Student: The target is an Immunity MXAN-0049 protein domain-containing protein from Cystobacterineae.

Target sequence: MDEQGKELDPWQFKDGKSLELGCVPRFPLDAPGRPLDYCWAAFSIPVVHERVVQLFERLDVQEVQFLPVRVEGHDSPYFILNALRFIRCIDDARCRRVAYWTPEDEQPEKVGEYRVVSGLRIDPGKVGGAHIFRPWGWPVALIVSGDLKQAMEAEGITGTRFVEV

Starting binder: FFGMNKRFIITSPDYIRVPINVTPAQLDELLAEINVFIESEGKEIDKDEFFEKYEDEIKEAAKKGELFEKVRELLERQ

The two are predicted to dock like this:
Amino acid sequence: MDEQGKELDPWQFKDGKSLELGCVPRFPLDAPGRPLDYCWAAFSIPVVHERVVQLFERLDVQEVQFLPVRVEGHDSPYFILNALRFIRCIDDARCRRVAYWTPEDEQPEKVGEYRVVSGLRIDPGKVGGAHIFRPWGWPVALIVSGDLKQAMEAEGITGTRFVEV
Amino acid sequence: FFGMNKRFIITSPDYIRVPINVTPAQLDELLAEINVFIESEGKEIDKDEFFEKYEDEIKEAAKKGELFEKVRELLERQ
């Protein structure tokens, strides 16, 4: 929710667009006494401690935006991580299952995008040196490089989980 | 050398609860989010059957900001 008590649109953080929120969103404390560095808000919106922001700056990670937020019960600065880059990289043949939106589903704006991706696999030849991005057509996934994963682990960033793709 | 080409989905097993109204038009996006969460938990289930069986409970939990706690509970029910 924003400072005016209005609900944010949680889906805007998966569009790959730079944003200006015009406010500092406030997130309620959902669990006592756990200061995570990386966590999800609502529908997998990444919310990160400034330690993560400083790490990304040190590594010169490109195509991200950090949007200030307030996490109630914490004095430390937190930010929404808004990934700005999309890459067409899903390797359909290597995924366990894919399904697409079809015209029979009567949602014409979604036709050609993924309706289901299970066991996500990507084509590493498509991603170049990108450190953080969303796969085109399946923006619910957020993908990071092995370099970024290792740096986060070496820094002791808490709250993360990684699944190889 | 070649570990630099590896890529990973990044998720979190814990999250900040935020009550969110899910419109009927946003249901498919909600189900996609739940799908990613289930896979991040290391589960292999029939996701279409799971959503069909529990859709109403899932929608109500999202309105209360308890979505992924509810999904974990439902996964344990089998």

Tutor: The structures and binding effects, however plausible, are computed rather than measured.

Student: What does the binder mutation Pro13Glu do? This loop proline rests against target Arg161.

Tutor: Predicted binding is essentially unchanged, so the start remains the working design. Glutamate trades that contact for a backbone hydrogen bond with target Gly159, perhaps an even exchange.

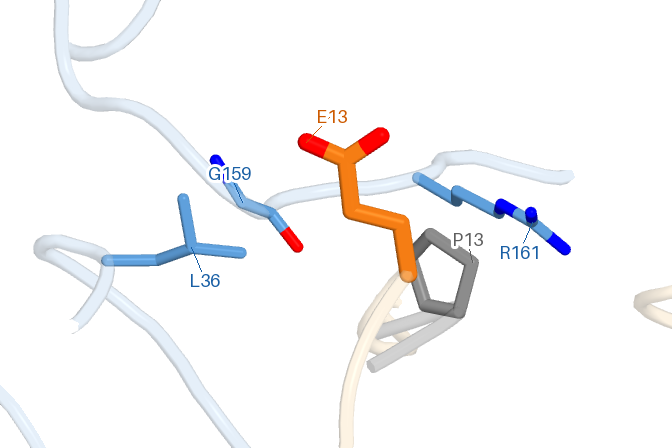
Pro13Glu near target Gly159 and Arg161, with the old side chain gray, the new one orange and target residues blue. Dashes in these pictures mark polar contacts in a single prediction; the description keeps to bonds found in a majority of the models.

Student: And Phe8Tyr? This strand residue touches target Lys149, Phe162 and Glu164.

Tutor: No real change in affinity is expected, and Phe8 stays. Tyrosine keeps the same contacts, suggesting its hydroxyl adds little.

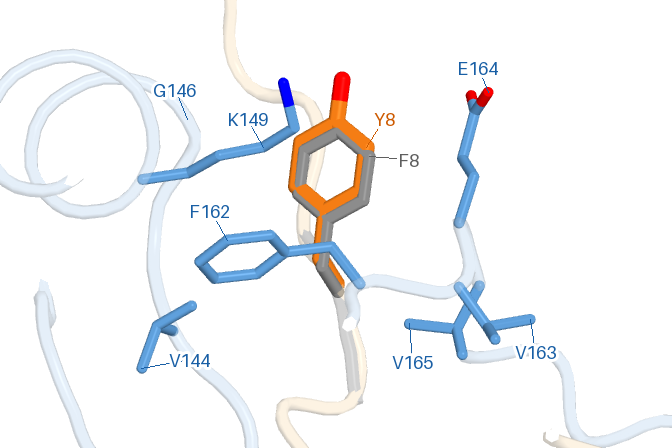
Phe8Tyr beside target Lys149, Phe162 and Glu164.

Student: What about Ile10Met, Ala32Phe and Glu39Ile? Strand residue Ile10 nestles among target Tyr38, Leu142, Val144, Met152 and Phe162. In the binder's first helix, Ala32 meets target Trp138 and Val140, and Glu39 forms a salt bridge with target Arg96.

Tutor: Together they are expected to hurt, and no reliable bound structure emerges. Crowding or the loss of a charge pair could be responsible.

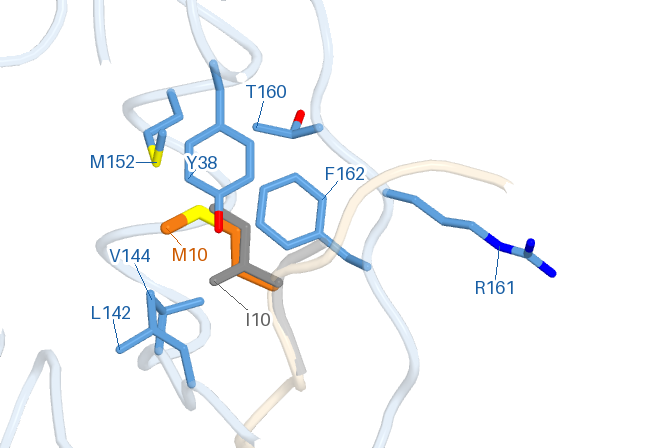
Ile10Met among target Tyr38, Leu142 and Phe162.

Student: How do Ile10Tyr, Tyr15Phe and Glu41Pro fare? Ile10 occupies that hydrophobic pocket, loop residue Tyr15 touches target Trp40, and Glu41 pairs with target Arg161.

Tutor: Predicted binding is greatly reduced. The binder's placement is uncertain, but tyrosine may overfill the pocket, while proline removes a charge and could distort the first helix.

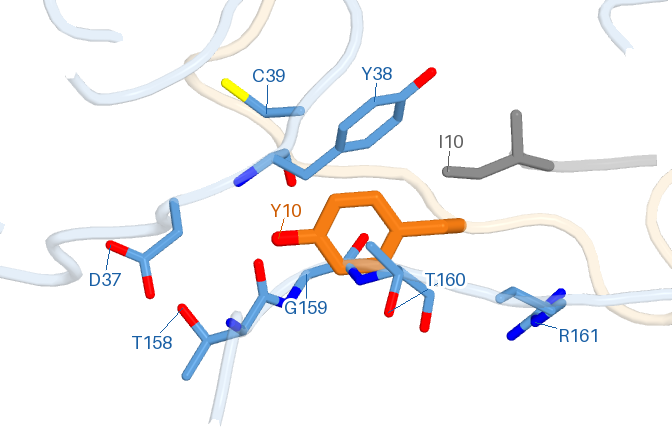
Ile10Tyr, overlaid on the earlier pose, near target Tyr38 and Thr160.

Student: And Arg7Lys, Phe8Lys and Asp48Leu? Strand residue Arg7 hydrogen-bonds to the target backbone at Gly128 and Ala130, Phe8 lies against target Lys149 and Phe162, and Asp48, in the second helix, pairs with target Arg97.

Tutor: This is expected to be a much weaker binder. With no trustworthy pose, repulsion between binder Lys8 and target Lys149 is only one possibility, alongside lost polar contacts.

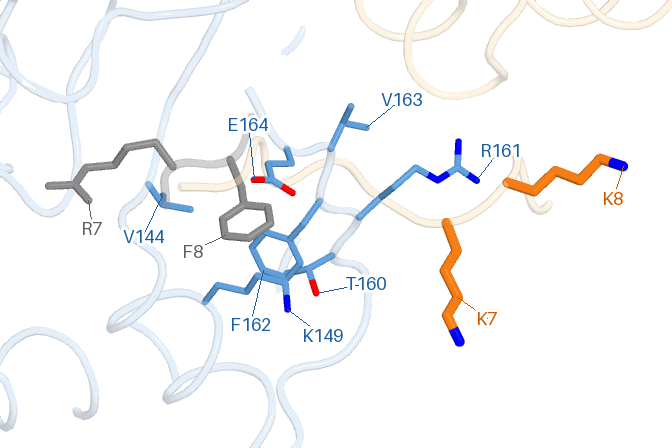
Arg7Lys and Phe8Lys, overlaid on the earlier pose, near target Lys149 and Phe162.

Student: What of Thr11Asp, Ser12Gln and Asp14Leu? Thr11 ends the strand against target Trp40. In the following loop, Ser12 hydrogen-bonds to the target backbone at Tyr38 and Gly159, and Asp14 touches target Leu36.

Tutor: They are predicted to impair binding severely. The new contacts cannot be assigned, though glutamine may be too long for serine's niche.

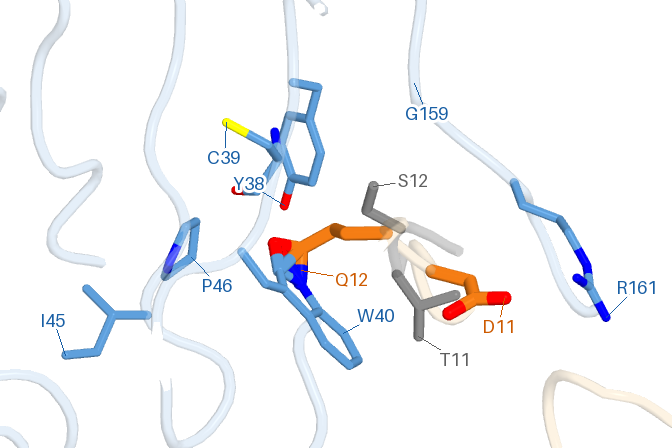
Ser12Gln and Thr11Asp near target Tyr38, Trp40 and Gly159.

Student: And Phe8Tyr, Ile10Lys and Thr11Ile, where the strand meets target Phe162, the hydrophobic pocket and Trp40?

Tutor: The combination is expected to reduce affinity. No dependable pose results, but since Phe8Tyr alone is neutral, suspicion falls on the others, particularly a lysine charge in a greasy pocket.

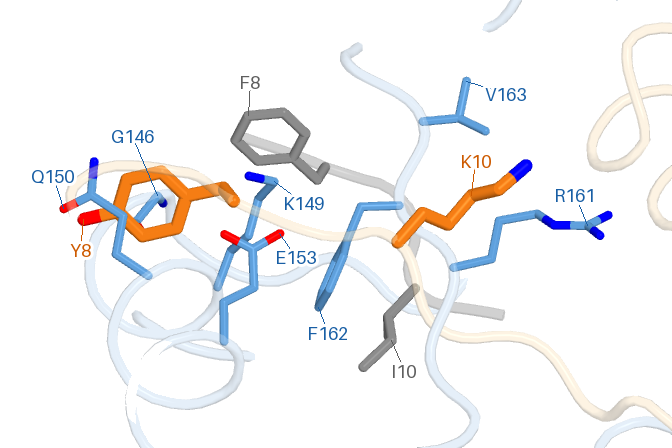
Phe8Tyr and Ile10Lys, overlaid on the earlier pose, near target Lys149 and Phe162.

Student: What happens with Arg7Tyr, Phe8Thr and Val18Ile? Besides its hydrogen bonds, Arg7 lies along target Ile122, Val127 and Phe133. Phe8 touches target Lys149 and Phe162, and loop residue Val18 meets target Phe27 and Ala42.

Tutor: Predicted binding is about the same, so the start is still the working design. Tyr7 loses arginine's side-chain hydrogen bonds but reaches target Pro124, Thr8 covers less surface, and Ile18 retains target Phe27. The strand's backbone pairing survives, which may explain the tolerance.

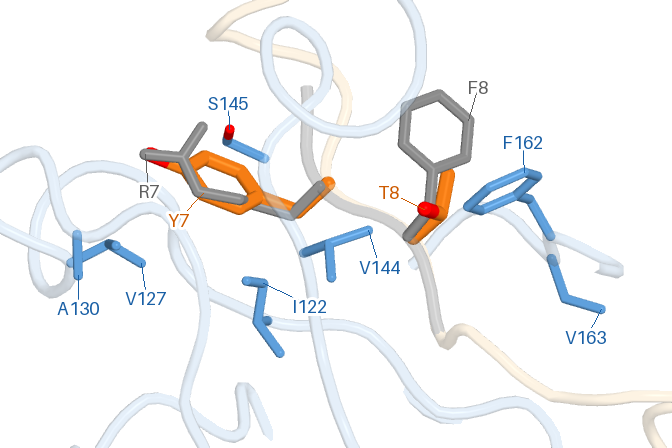
Arg7Tyr and Phe8Thr near target Ile122, Val127 and Phe162.

Student: How about Ile9Val, Asp14Met and Tyr15Glu? Strand residue Ile9 touches target Leu120 and Val165, while the two loop residues meet target Leu36 and Trp40, respectively.

Tutor: Predicted binding is greatly improved, and this becomes the working design. Val9 keeps target Val165 but leaves Leu120. Met14 stays against target Leu36 and gains a backbone hydrogen bond with Trp40, which binder Glu15 only grazes. A better-seated loop may be the reason, but no single mutation can take the credit.

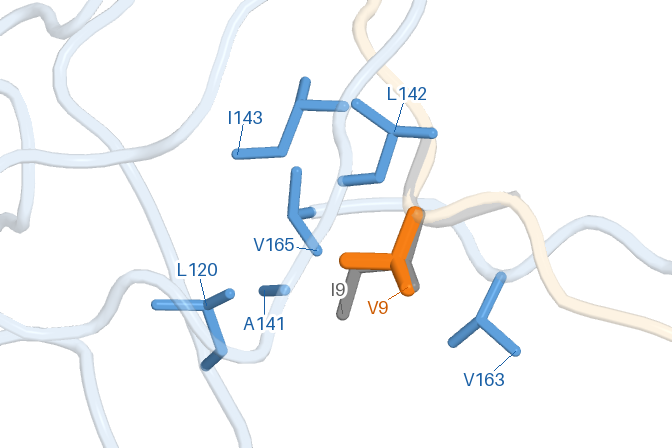
Ile9Val near target Leu120, Val163 and Val165.

Student: And Ile16Leu? This loop residue sits among target Phe27, Cys39, Ala41, Val47 and Val71.

Tutor: It is expected to hurt. Leucine keeps those neighbors except Val71, so isoleucine's branching may fit the hollow better.

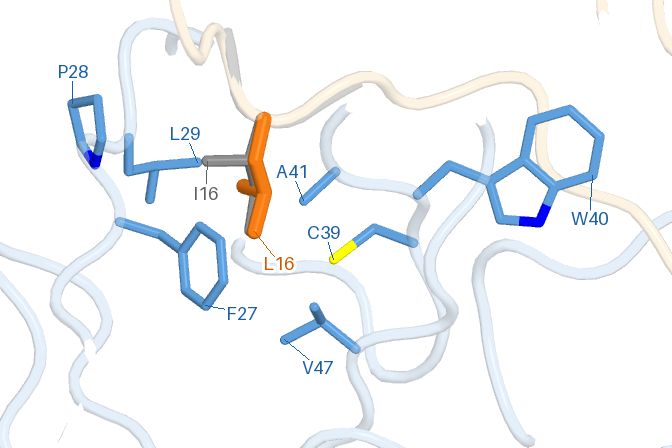
Ile16Leu among target Phe27, Cys39 and Val47.

Student: What about Ile16Val, Phe37Leu and Glu39His? Ile16 fills that hollow, helix residue Phe37 touches target Trp40 and Phe43, and Glu39 pairs with target Arg96.

Tutor: A far weaker binder is expected, with no clear bound arrangement. Smaller hydrophobic side chains and the missing negative charge could each contribute.

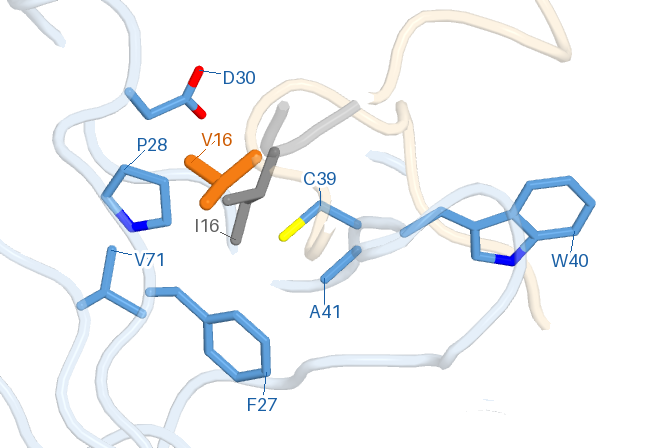
Ile16Val, overlaid on the earlier pose, near target Phe27, Cys39 and Val71.

Student: And the round with Ser12Asn, Glu15Met and Phe68Tyr? Ser12 bonds to target Tyr38 and Gly159. Glu15 skims target Trp40 and Phe43, while Phe68, in the binder's third helix, presses against both.

Tutor: These are predicted to impair binding sharply. Asn12 keeps the hydrogen bonds, Met15 makes little contact, and Tyr68 shifts to target Ala42. Binder Ile34 and Phe37 also lose target Phe43, so disrupted aromatic packing is a plausible cause.

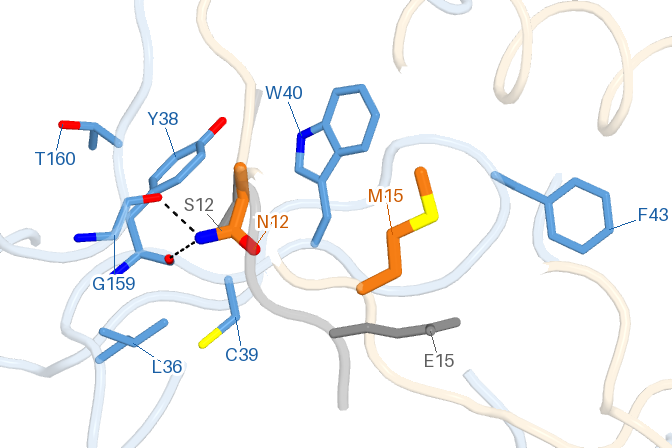
Ser12Asn and Glu15Met near target Tyr38, Trp40 and Phe43.

Student: What does Phe1Gly do? The binder's first residue has no lasting contact with the target.

Tutor: It is expected to enhance affinity and joins the working design. Glycine makes no stable contact either, so the interface doesn't explain the gain.

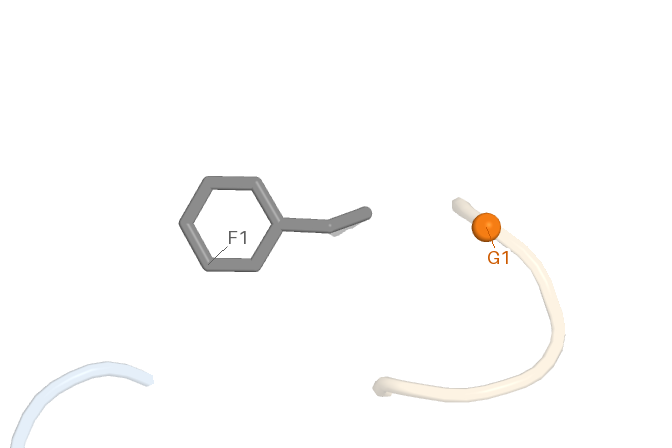
Phe1Gly, with no target residue close enough to draw.

Student: And Ser40Gln? This serine in the first helix only brushes target Arg161 and Val163.

Tutor: Predicted binding is much reduced. Glutamine lightly touches target Trp40, while binder Phe37 loses that ring and binder Glu33 loses packing against target Lys14 and Ser44. The longer side chain may nudge the helix out of place.

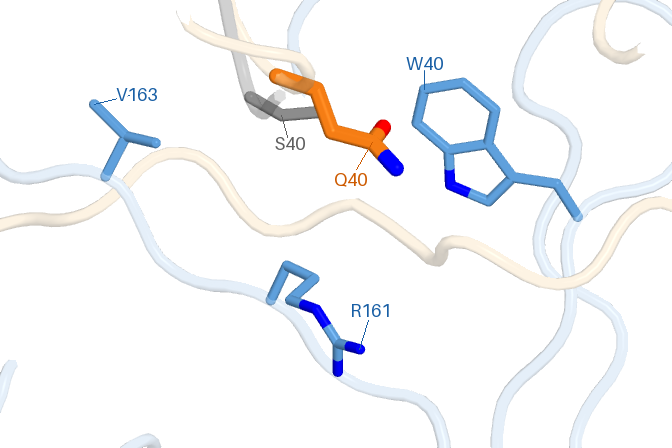
Ser40Gln near target Trp40, Arg161 and Val163.

Student: How does Val9Glu fare? Valine touches target Val165 and pairs with the backbone of target Val163.

Tutor: It is expected to hurt badly. Glutamate keeps the backbone bond but trades target Val165 for Ile143. Placing a charge in these hydrophobic surroundings is probably costly.

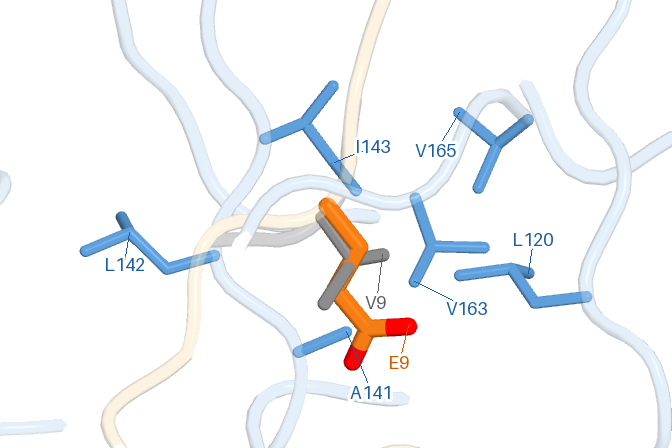
Val9Glu near target Ile143, Val163 and Val165.

Student: And Ser12Thr, Gln26Asn and Asp46Gln? Ser12 bonds to the target backbone, helix residue Gln26 hydrogen-bonds to target Trp11, and loop residue Asp46 scarcely reaches target Arg97.

Tutor: This is expected to be a weaker binder. Thr12 retains serine's contacts, Asn26 touches target Trp11 without the hydrogen bond, and Gln46 has no consistent partner. The shorter amide may matter, as may lost packing on target Trp40 and Phe43, but the effects cannot be separated.

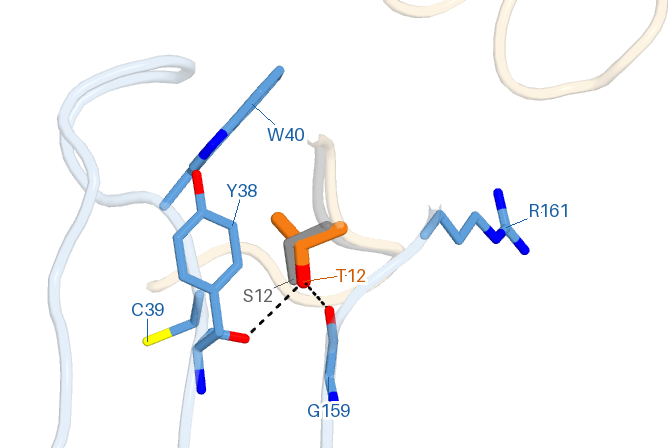
Ser12Thr near target Tyr38, Trp40 and Gly159.

Student: Which design comes out best overall?

Tutor: The one carrying Phe1Gly, Ile9Val, Asp14Met and Tyr15Glu, which is expected to be a much stronger binder than the start: GFGMNKRFVITSPMEIRVPINVTPAQLDELLAEINVFIESEGKEIDKDEFFEKYEDEIKEAAKKGELFEKVRELLERQ

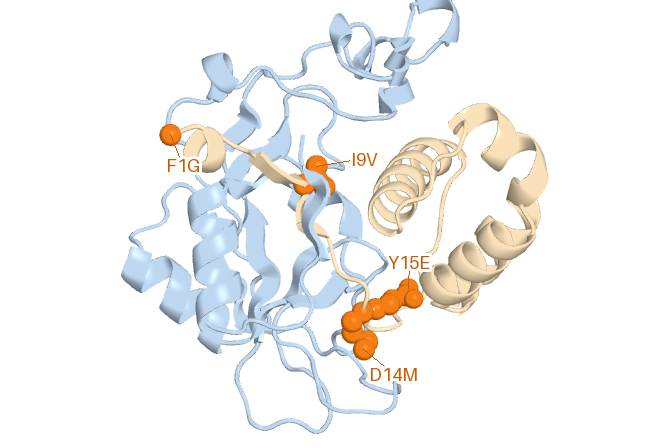
The final complex, with the target pale blue, the binder pale orange and side chains that differ from the start as orange spheres.

Student: So what does this target want from a binder?

Tutor: The predictions favor a strand at binder positions 7 to 11 that pairs with the target's backbone, with compact hydrophobic residues at 9 and 10. Positions 7 and 8 tolerate some variety. In the next loop, they favor small, polar Ser12, Ile16 in the hollow by target Phe27, and Met14 and Glu15 as a set with Val9.

On the helices, the favored design sets Phe37 and Phe68 against target Trp40 and Phe43, Gln26 against target Trp11, and glutamates 33, 39 and 41 opposite target Lys14, Arg96 and Arg161. Away from the interface, glycine is preferred to phenylalanine at position 1.

The clearest things to avoid are glutamate at 9, glutamine at 40 and leucine at 16. Bulk or charge at 10, larger residues at 12 and removal of the helix's salt bridges also look unfavorable, though that evidence comes only from combined mutations.